The problem at this site was to cover a greasy surface without ignoring the charges around it. The target was the YbjN domain-containing protein from Corynebacterium, possibly one domain of it. Target helix residues F93, V96, V100, V101 and I104 and strand residues V15, F26, I28 and L33 offered mostly hydrophobic side chains, which favor close packing away from water. Nearby stood charged R10, D13 and D105, along with polar N94. A binder had to fill the greasy parts and still give the charged ones suitable partners.

The target sequence: MAKENVVFERLDDQVRTGFVDQSIVFSISGNYLVASSQWRGEIPVARAADVLGLCHEWNLHQLMPSLRFHNRDAETLALTAVRSFRVAEGVSFNQVGAFVVTSIDAFMACWNNAAVQLPDYVSWDEEL

The binder was a 76-residue minibinder. Its second and third helices, with the loop between them, supplied most of the interface.

The starting sequence: EDEIEEVMDEFKAEFKENGIDVEEVKIWFKRFIKIFKKQNSPEEIKNAVRIFFGIWLAIYEELAKRSKQDEDDDNN

Predicted structure:
């Protein structure tokens, strides 16, 4: 579960963190530093058309993150946001910091949009 | 902010030892605290910045480990 306070875990070669509305994982896959986030909202599969539209509109107008969805289980969908940065030629300390901050900032923006578009599935206390 | 300067002071030796550009780190710390729209107490801001730096270091160390490992594989 996401918490009010920012905490993180270093597990295997992943760094995991989260907020009240999302979980976030930073990992390394091949030549890429990958940031991914899953929105806490659980959306009924009956709303798949709306979710597809939300993902399409976001991806059409935003360079990052890429918005996707998948079945959380047989009855619900989950929204996921993904961003990657190529590190094959090496990466500076400051580039890593920039990636972390801009990724979290972008995830916050896309999930704020999701909360506006799909308010019925915001089941937690958002802090204003 | 004063909170950023306090955290920067806590890590000053570590910045110097690792050759970290203090002015660029400060920029990213400032950018990071703006993400926390609700957090206004000095203690909460400082804790958030410390956690952010922890995440930053953890990722950088993992990337450095992989780069070193790749060089060893290439040599062998």
């Amino acid at each position: 579960m996401a918490k009010e306070n920012v905490v993180f875990e270093r597990l295997d070669d992943q760094v995991r963190t989260g907020f009240v509305d999302q979980s976030i994982v930073f990992s390394i896959s091949g030549n890429y530093l990958v940031a991914s986030s899953q929105w806490r909202g659980e959306i009924p599969v009956a709303r798949a058309a709306d979710v597809l539209g939300l993902c399409h509109e976001w991806n059409l107008h935003q360079l990052m993150p890429s918005l996707r969805f998948h079945n959380r289980d047989a009855e619900t969908l989950a929204l996921t946001a993904v961003r990657s940065f190529r590190v094959a030629e090496g990466v500076s300390f400051n580039q890593v910091g920039a990636f972390v901050v801009t990724s979290i900032d972008a995830f916050m923006a896309c999930w704020n949009n999701a909360a506006v578009q799909l308010p019925d599935y915001v089941s937690w206390d958002e802090e204003l | 902010e004063d909170e950023i300067e306090e955290v920067m002071d806590e890590f000053k030796a570590e910045f110097k030892e690792n050759g970290i550009d203090v002015e660029e780190v400060k920029i990213w710390f400032k950018r990071f605290i703006k993400i926390f729209k609700k957090q206004n107490s000095p203690e909460e801001i400082k804790n958030a910045v410390r956690i952010f730096f922890g995440i930053w270091l953890a990722i950088y160390e993992e990337l450095a480990k992989r780069s070193k490992q790749d060089e060893d594989d290439d040599n062998n």

In this starting model, binder W56 and I59 sat at the center, W56 against target F93, V96 and G97, and I59 against V15, F26, L33 and V96. Binder E61 and E62 paired with target R10. Structures and outcomes alike were computed by a structure prediction model, and no experiment has confirmed any of them. Each step below was compared with the working design, meaning the best one so far.

The first step combined two substitutions on the binder, E to D at position 24 and R to W at position 66. Seemingly, this variant's affinity for the target was higher than the starting design's, by prediction, and both changes were carried forward. R66, near the end of helix 3, had formed a salt bridge with target D13 and a hydrogen bond to the backbone of I28. W66 gave up both and packed on I28 and V87. D24 still packed on target N94 but lost E24's hydrogen bond to it, while the unchanged W28 gained one. The broad, largely nonpolar tryptophan probably suited I28 and V87, though the pair was not tested separately.

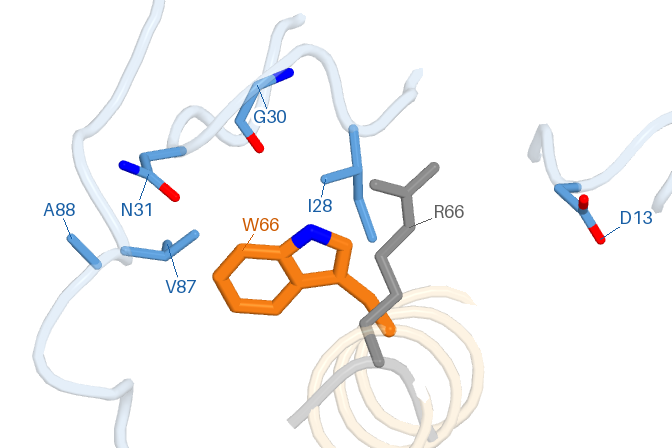
R to W at position 66, near target residues D13, I28 and V87, with the old side chain in gray, the new one in orange and the target's residues in blue. In every panel, a dashed line is a polar contact in that particular model; the text counts only contacts that most of the models share.

The second step tried I to V at position 20 and Q to Y at position 39, both in binder loops. The predicted call was that the pair reduced binding, so the working design stayed as it was. V20 still packed on target F93, as I20 had, and neither Q39 nor Y39 held a steady contact with the target. Elsewhere, binder F32 lost its packing on V101. Valine is one carbon smaller than isoleucine and may have filled the space by F93 less well, but the contacts do not settle which substitution mattered.

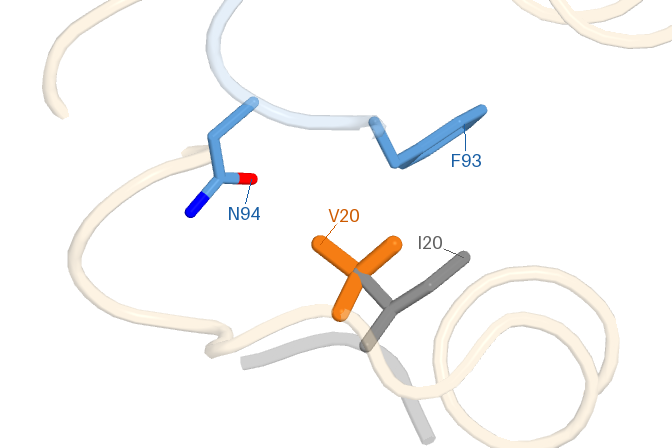
I to V at position 20, beside target residues F93 and N94.

The third step put Y to K at position 60 together with E to D at position 62. In the binder, these produced far looser predicted binding than the working design, and neither was kept. Y60 had packed on target F93, while E62 had formed a salt bridge with R10 and packed on D13, despite sharing D13's negative charge. The variant's own placement was too uncertain for its contacts to be read. One plausible reason is that lysine brought a charge to a spot where an aromatic ring had rested on F93.

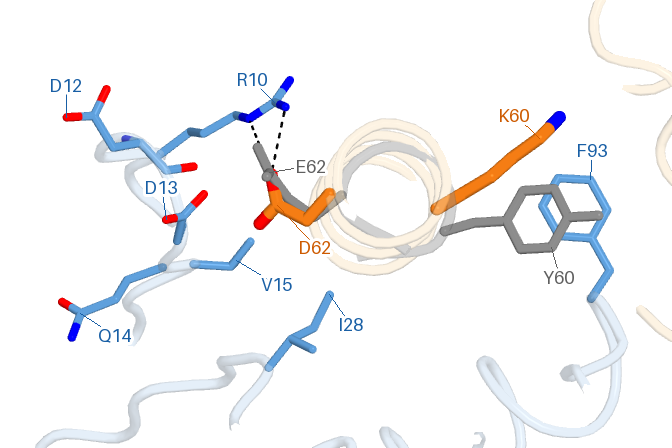
Y to K at position 60 and E to D at position 62, near target residues R10, D13 and F93.

The fourth step joined K to N at position 38 with F to G at position 52. Seemingly, the variant's affinity was lower than the working design's, again by prediction, and the working design was unchanged. Position 38, in the loop, had no steady target contact before or after. F52, on helix 3, had packed on target V100 and V101, and G52 touched nothing steadily. The neighboring binder residue I55 also lost its packing on V100. Glycine has no side chain to cover those valines, which probably explains much of the loss.

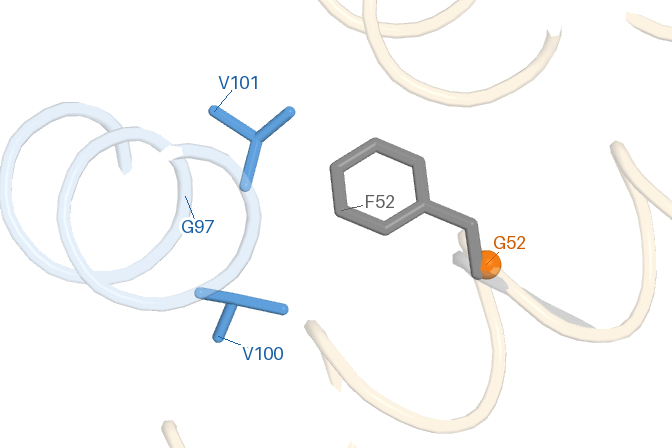
F to G at position 52, facing target residues V100 and V101.

The fifth step changed W to V at position 28 and I to M at position 59. The predicted call was a large loss of binding, and both substitutions were dropped. W28, on helix 2, had packed on target A98 and V101 and hydrogen-bonded to N94. I59, on helix 3, had packed on V15, F26, L33 and V96. The model could not place the variant reliably, so the new contacts are unknown. Valine is much smaller than tryptophan and cannot make its side-chain hydrogen bond, a likely part of the cost, but the share owed to I59M stayed open.

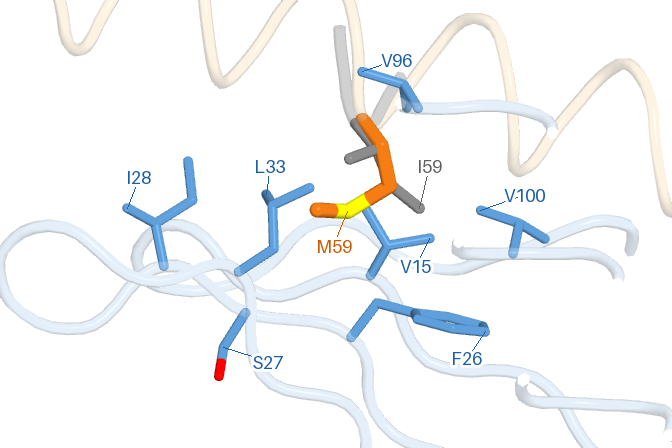
I to M at position 59, among target residues V15, F26, L33 and V96.

The sixth step tested A to M at position 58 with I to G at position 59. Compared with the working design, this pair produced far looser predicted binding and was not adopted. Small A58 had packed on target R10 and V15, next to I59 in its greasy pocket. The variant again had no dependable placement. Removing the whole side chain at position 59 probably left that pocket unfilled, while the longer methionine at position 58 may have added crowding of its own.

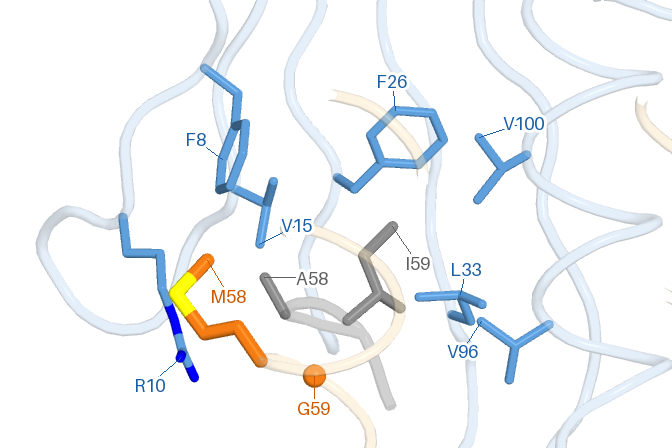
A to M at position 58 and I to G at position 59, laid onto the earlier design's pose, near target residues R10, V15, F26, L33 and V96.

The seventh step brought I to Q at position 51 and G to K at position 54, both on helix 3. Seemingly, the variant's affinity for the target was higher, by prediction, and both substitutions joined the working design. I51 had made only slight contact with target V7 and F8, and Q51 kept a slight one with F8. K54 packed on F8, where G54 had scarcely reached it. Binder K38 gained packing on E127, while F32 lost contact with V101 and I55 with V100. The long lysine chain could cover more of F8 than glycine, a reasonable but unproven source of the gain.

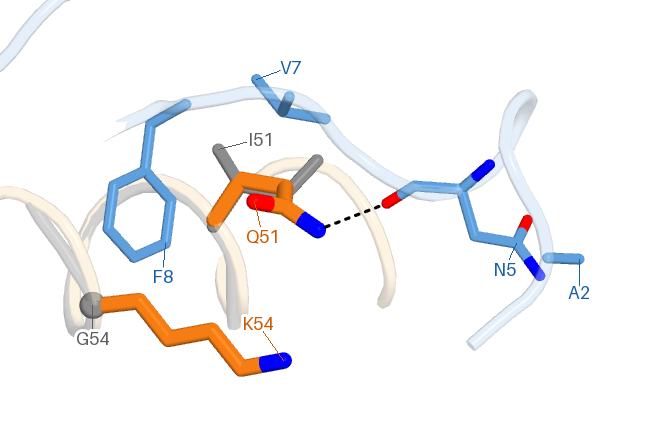
I to Q at position 51 and G to K at position 54, near target residues V7 and F8.

The eighth step placed F to I at position 53 and L to F at position 57. The predicted call was much weaker binding, so neither was carried forward. F53 had packed on target F93, and I53 had no steady contact. F57 did pack on F93, where L57 had only grazed it. Binder N18 also reached F93, and R31 gained a salt bridge with D105, but D24 lost its packing on N94 and W28 its hydrogen bond there. A ring at position 57 apparently did not make up for these losses.

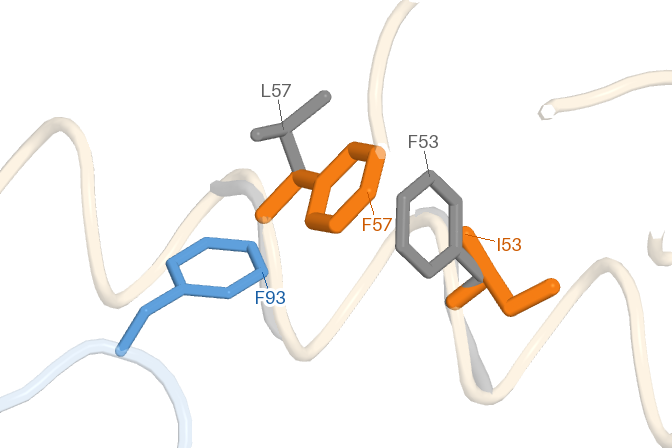
F to I at position 53 and L to F at position 57, around target residue F93.

The ninth step tried R to F at position 31 and E to V at position 62. In the binder, these produced predicted binding about equivalent to the working design's, which was kept. F31 packed more fully than R31 on target V101, T102 and D105. V62 lost the salt bridge with R10 but still packed on R10 and D13, and added I28. Gained greasy contact may have offset the lost charge pairing.

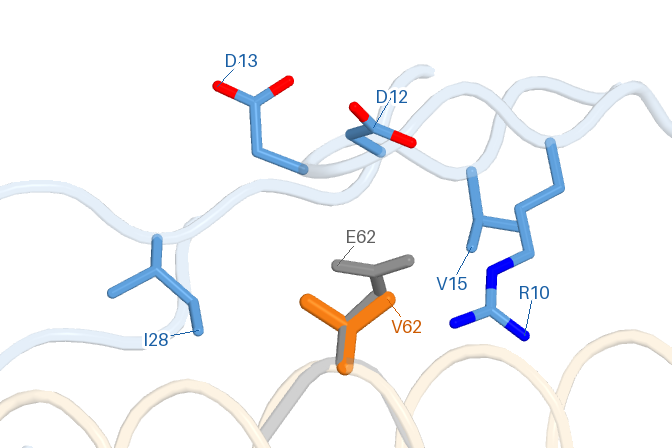
E to V at position 62, near target residues R10, D13 and I28.

The tenth step combined W to Y at position 56 with K to Y at position 65. Seemingly, predicted affinity was far lower than the working design's, and both were rejected. W56 had packed on target F93, V96 and G97, and its side chain had hydrogen-bonded to the backbone of F93. K65 had sat near R10, a like charge. The variant's placement was not trustworthy. Tyrosine is aromatic but smaller than tryptophan, so it probably covered less of this surface.

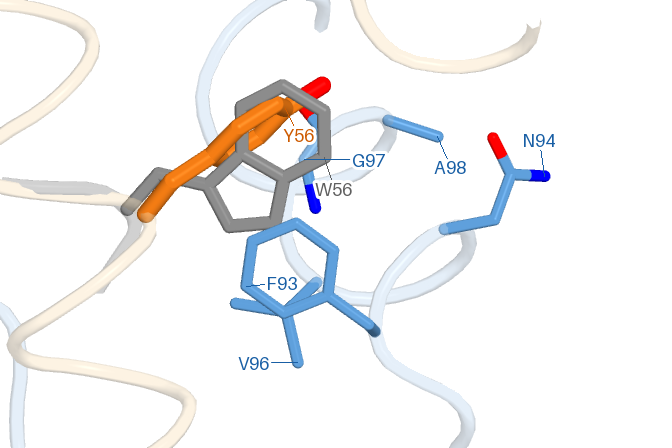
W to Y at position 56, laid onto the earlier design's pose, near target residues F93, V96 and G97.

The eleventh step paired R to E at position 31 with I to M at position 59. The predicted call was greatly reduced binding, and the working design stood. E31 kept only a slight contact with target V101. M59 held V15 and F26 and touched S27, but lost L33 and V96. Binder I55 gained V100 and L63 gained L33, while K38 lost L128, A58 lost V15 and L63 lost V87. Flexible methionine seems to have filled the pocket less completely than branched isoleucine, though E31 was changed too.

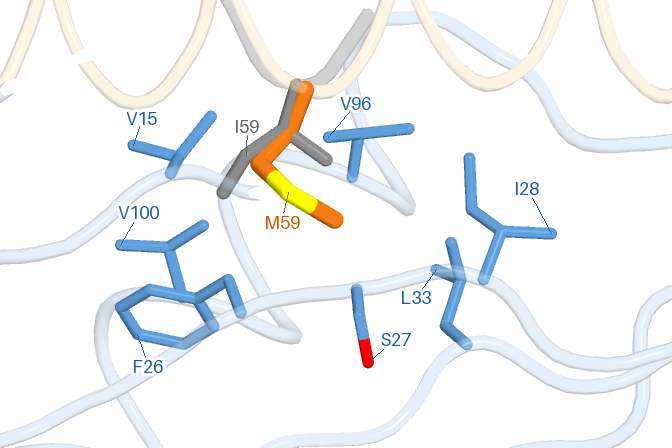
I to M at position 59, among target residues V15, F26, S27, L33 and V96.

The twelfth step introduced L to P at position 57 and L to M at position 63. Compared with the working design, the pair produced far looser predicted binding and was left out. L57 had barely met target F93, whereas L63 had packed on I28, V87 and V91. No contacts could be read from the uncertain new model. Proline tends to disrupt a helix when placed within it, so P57 may have disturbed helix 3 itself.

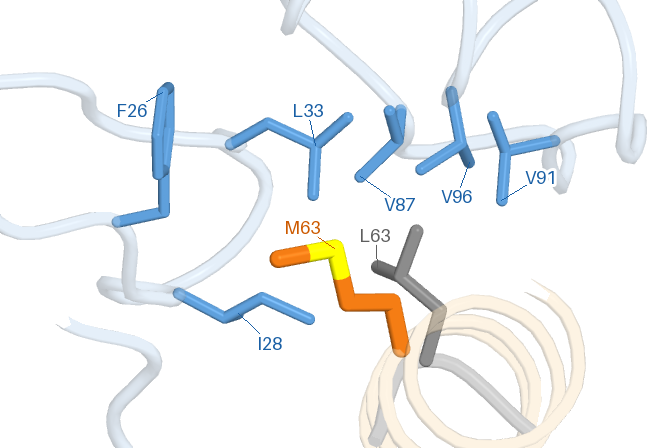
L to M at position 63, near target residues I28, V87 and V91.

The thirteenth step changed K to M at position 38 and F to E at position 52. Seemingly, the variant's affinity was far lower, by prediction, and neither substitution was kept. K38 had packed on target E127 and L128 and hydrogen-bonded to the backbone of E127; M38 only brushed L128. E52 made slight contact with V100, V101 and I104 where F52 had packed firmly on the two valines. Binder W56 also lost its hydrogen bond to F93's backbone. A negative charge among greasy residues is a probable cause.

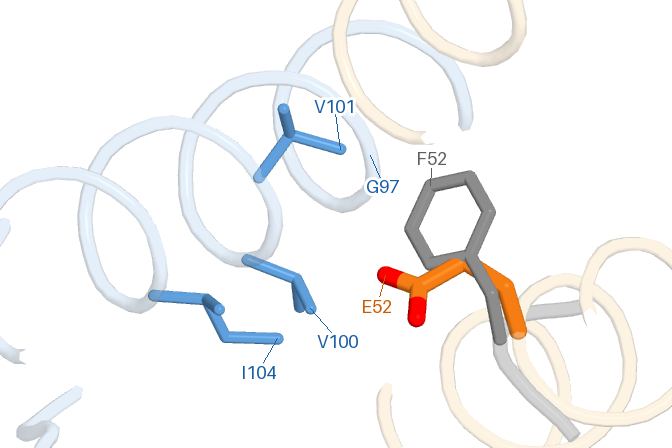
F to E at position 52, facing target residues V100, V101 and I104.

The fourteenth step tried E to D at position 61 and E to H at position 62. The predicted call was reduced binding, and the working design did not change. E61 had formed a salt bridge with target R10, and D61 had no steady contact. H62 still packed on D13 but lost both packing and salt bridge with R10. Binder K38 and A58 lost contacts as well. Aspartate is shorter than glutamate and may not have reached R10, which was left without either acidic partner.

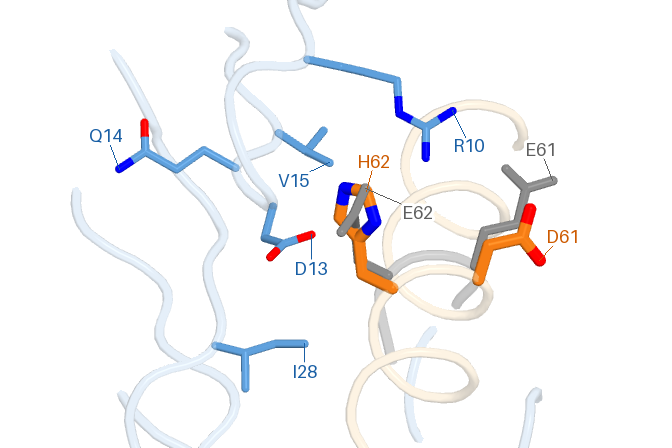
E to D at position 61 and E to H at position 62, near target residues R10 and D13.

The fifteenth step joined R to E at position 31 with F to Y at position 32, both on helix 2. In the binder, these produced tighter predicted binding than the working design, and both were carried forward. E31 kept a slight contact with target V101 but lost those with T102 and D105. Y32 packed on V101 and I104, which F32 had only grazed, and W66 gained packing on N31. The fuller contact of Y32 may account for the gain, though the two were not separated.

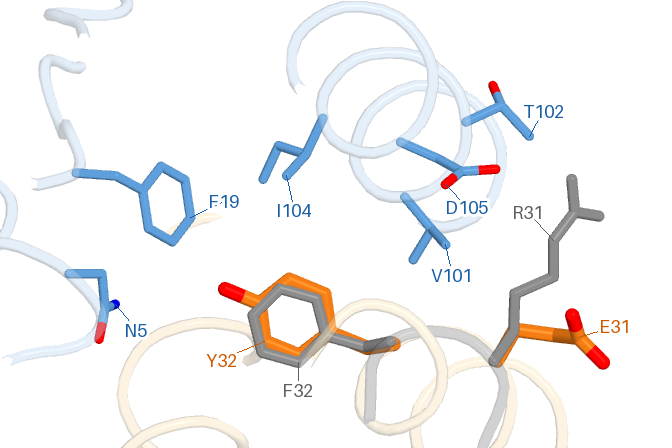
R to E at position 31 and F to Y at position 32, near target residues V101, I104 and D105.

The sixteenth step tested E to K at position 43 and I to V at position 55. Seemingly, predicted affinity was about the same, and the working design was retained. Position 43 had no steady target contact with either residue. V55 kept I55's packing on target F8, T17 and F26 and added V15. Valine, also branched and greasy, apparently suited this spot about as well.

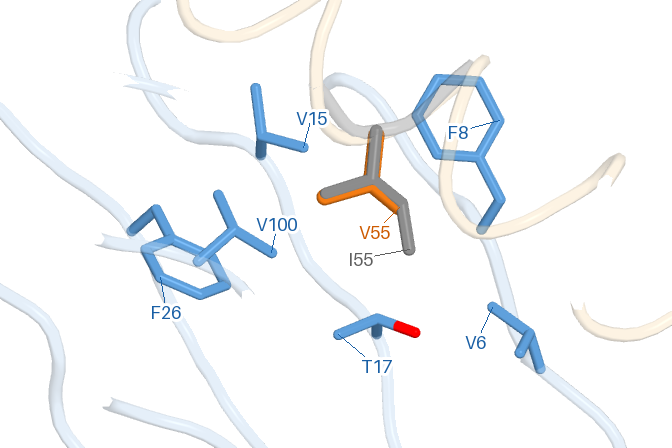
I to V at position 55, near target residues F8, V15, T17 and F26.

The seventeenth step put E to K at position 43 beside E to I at position 62. The predicted call was no real effect on binding, so the working design remained. K43 again touched nothing steadily. I62 lost the salt bridge with target R10, kept D13, and packed on Q14 and I28, while binder A58 lost R10 and V15. As with V62, new greasy contact may have balanced what was lost.

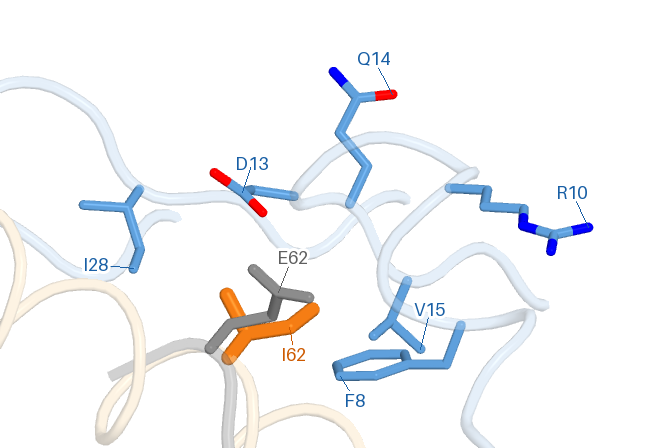
E to I at position 62, near target residues R10, D13, Q14 and I28.

The eighteenth step combined F to D at position 52 with Y to H at position 60. Compared with the working design, the pair produced far looser predicted binding, and neither was adopted. F52 had packed on target V100 and V101, and Y60 on F93. The new model was too uncertain to show replacement contacts. A charged aspartate was probably a poor match for the valines, with H60's share unknown.

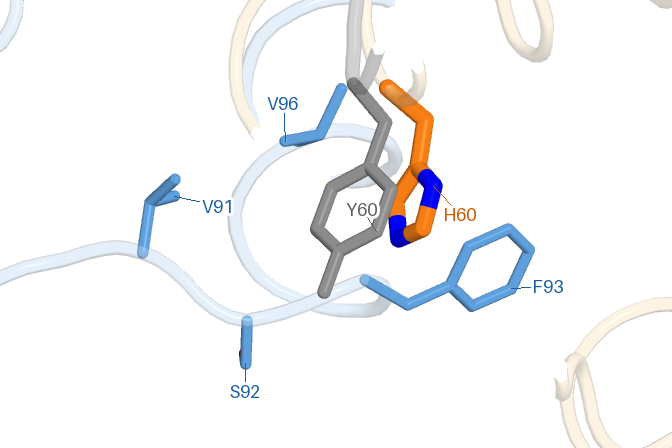
Y to H at position 60, near target residue F93.

The best design overall was therefore the one reached at the fifteenth step. It carried E24D, R31E, F32Y, I51Q, G54K and R66W, and was predicted to bind far better than the starting design.

The final sequence: EDEIEEVMDEFKAEFKENGIDVEDVKIWFKEYIKIFKKQNSPEEIKNAVRQFFKIWLAIYEELAKWSKQDEDDDNN

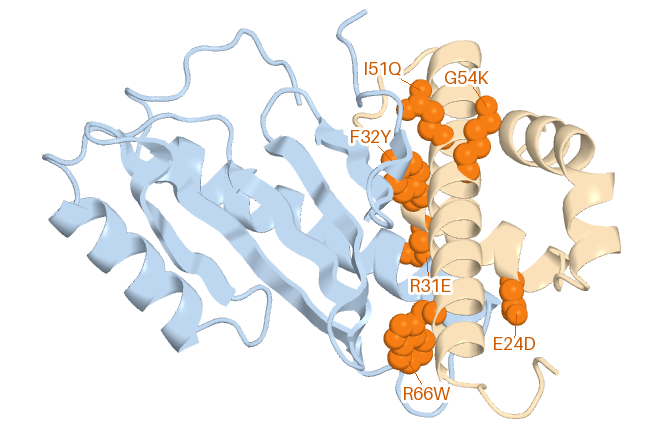
The whole final complex, with the target in pale blue, the binder in pale orange and the side chains that differ from the start as orange spheres.

Taken together, the predictions favor a binder that keeps a large greasy core on helix 3. Position 59 wants isoleucine against V15, F26, L33 and V96, since methionine and glycine both came with large losses, though always alongside another change. Position 52 wants an aromatic ring over V100 and V101; glycine, glutamate and aspartate all fared worse there. Tryptophan is favored at 56 and 28, and aromatic residues at 53 and 60 around F93, with the same doubt about paired changes. Position 55 accepts either isoleucine or valine.

At the edges, tryptophan at 66, lysine at 54 and tyrosine at 32 came with predicted gains, each in company. Glutamate at 61 looks worth keeping for R10, while position 62 tolerates glutamate, valine or isoleucine. Position 31 also seems forgiving. What to avoid is charge or missing bulk against the valines, smaller side chains in place of the central tryptophans, and proline within helix 3.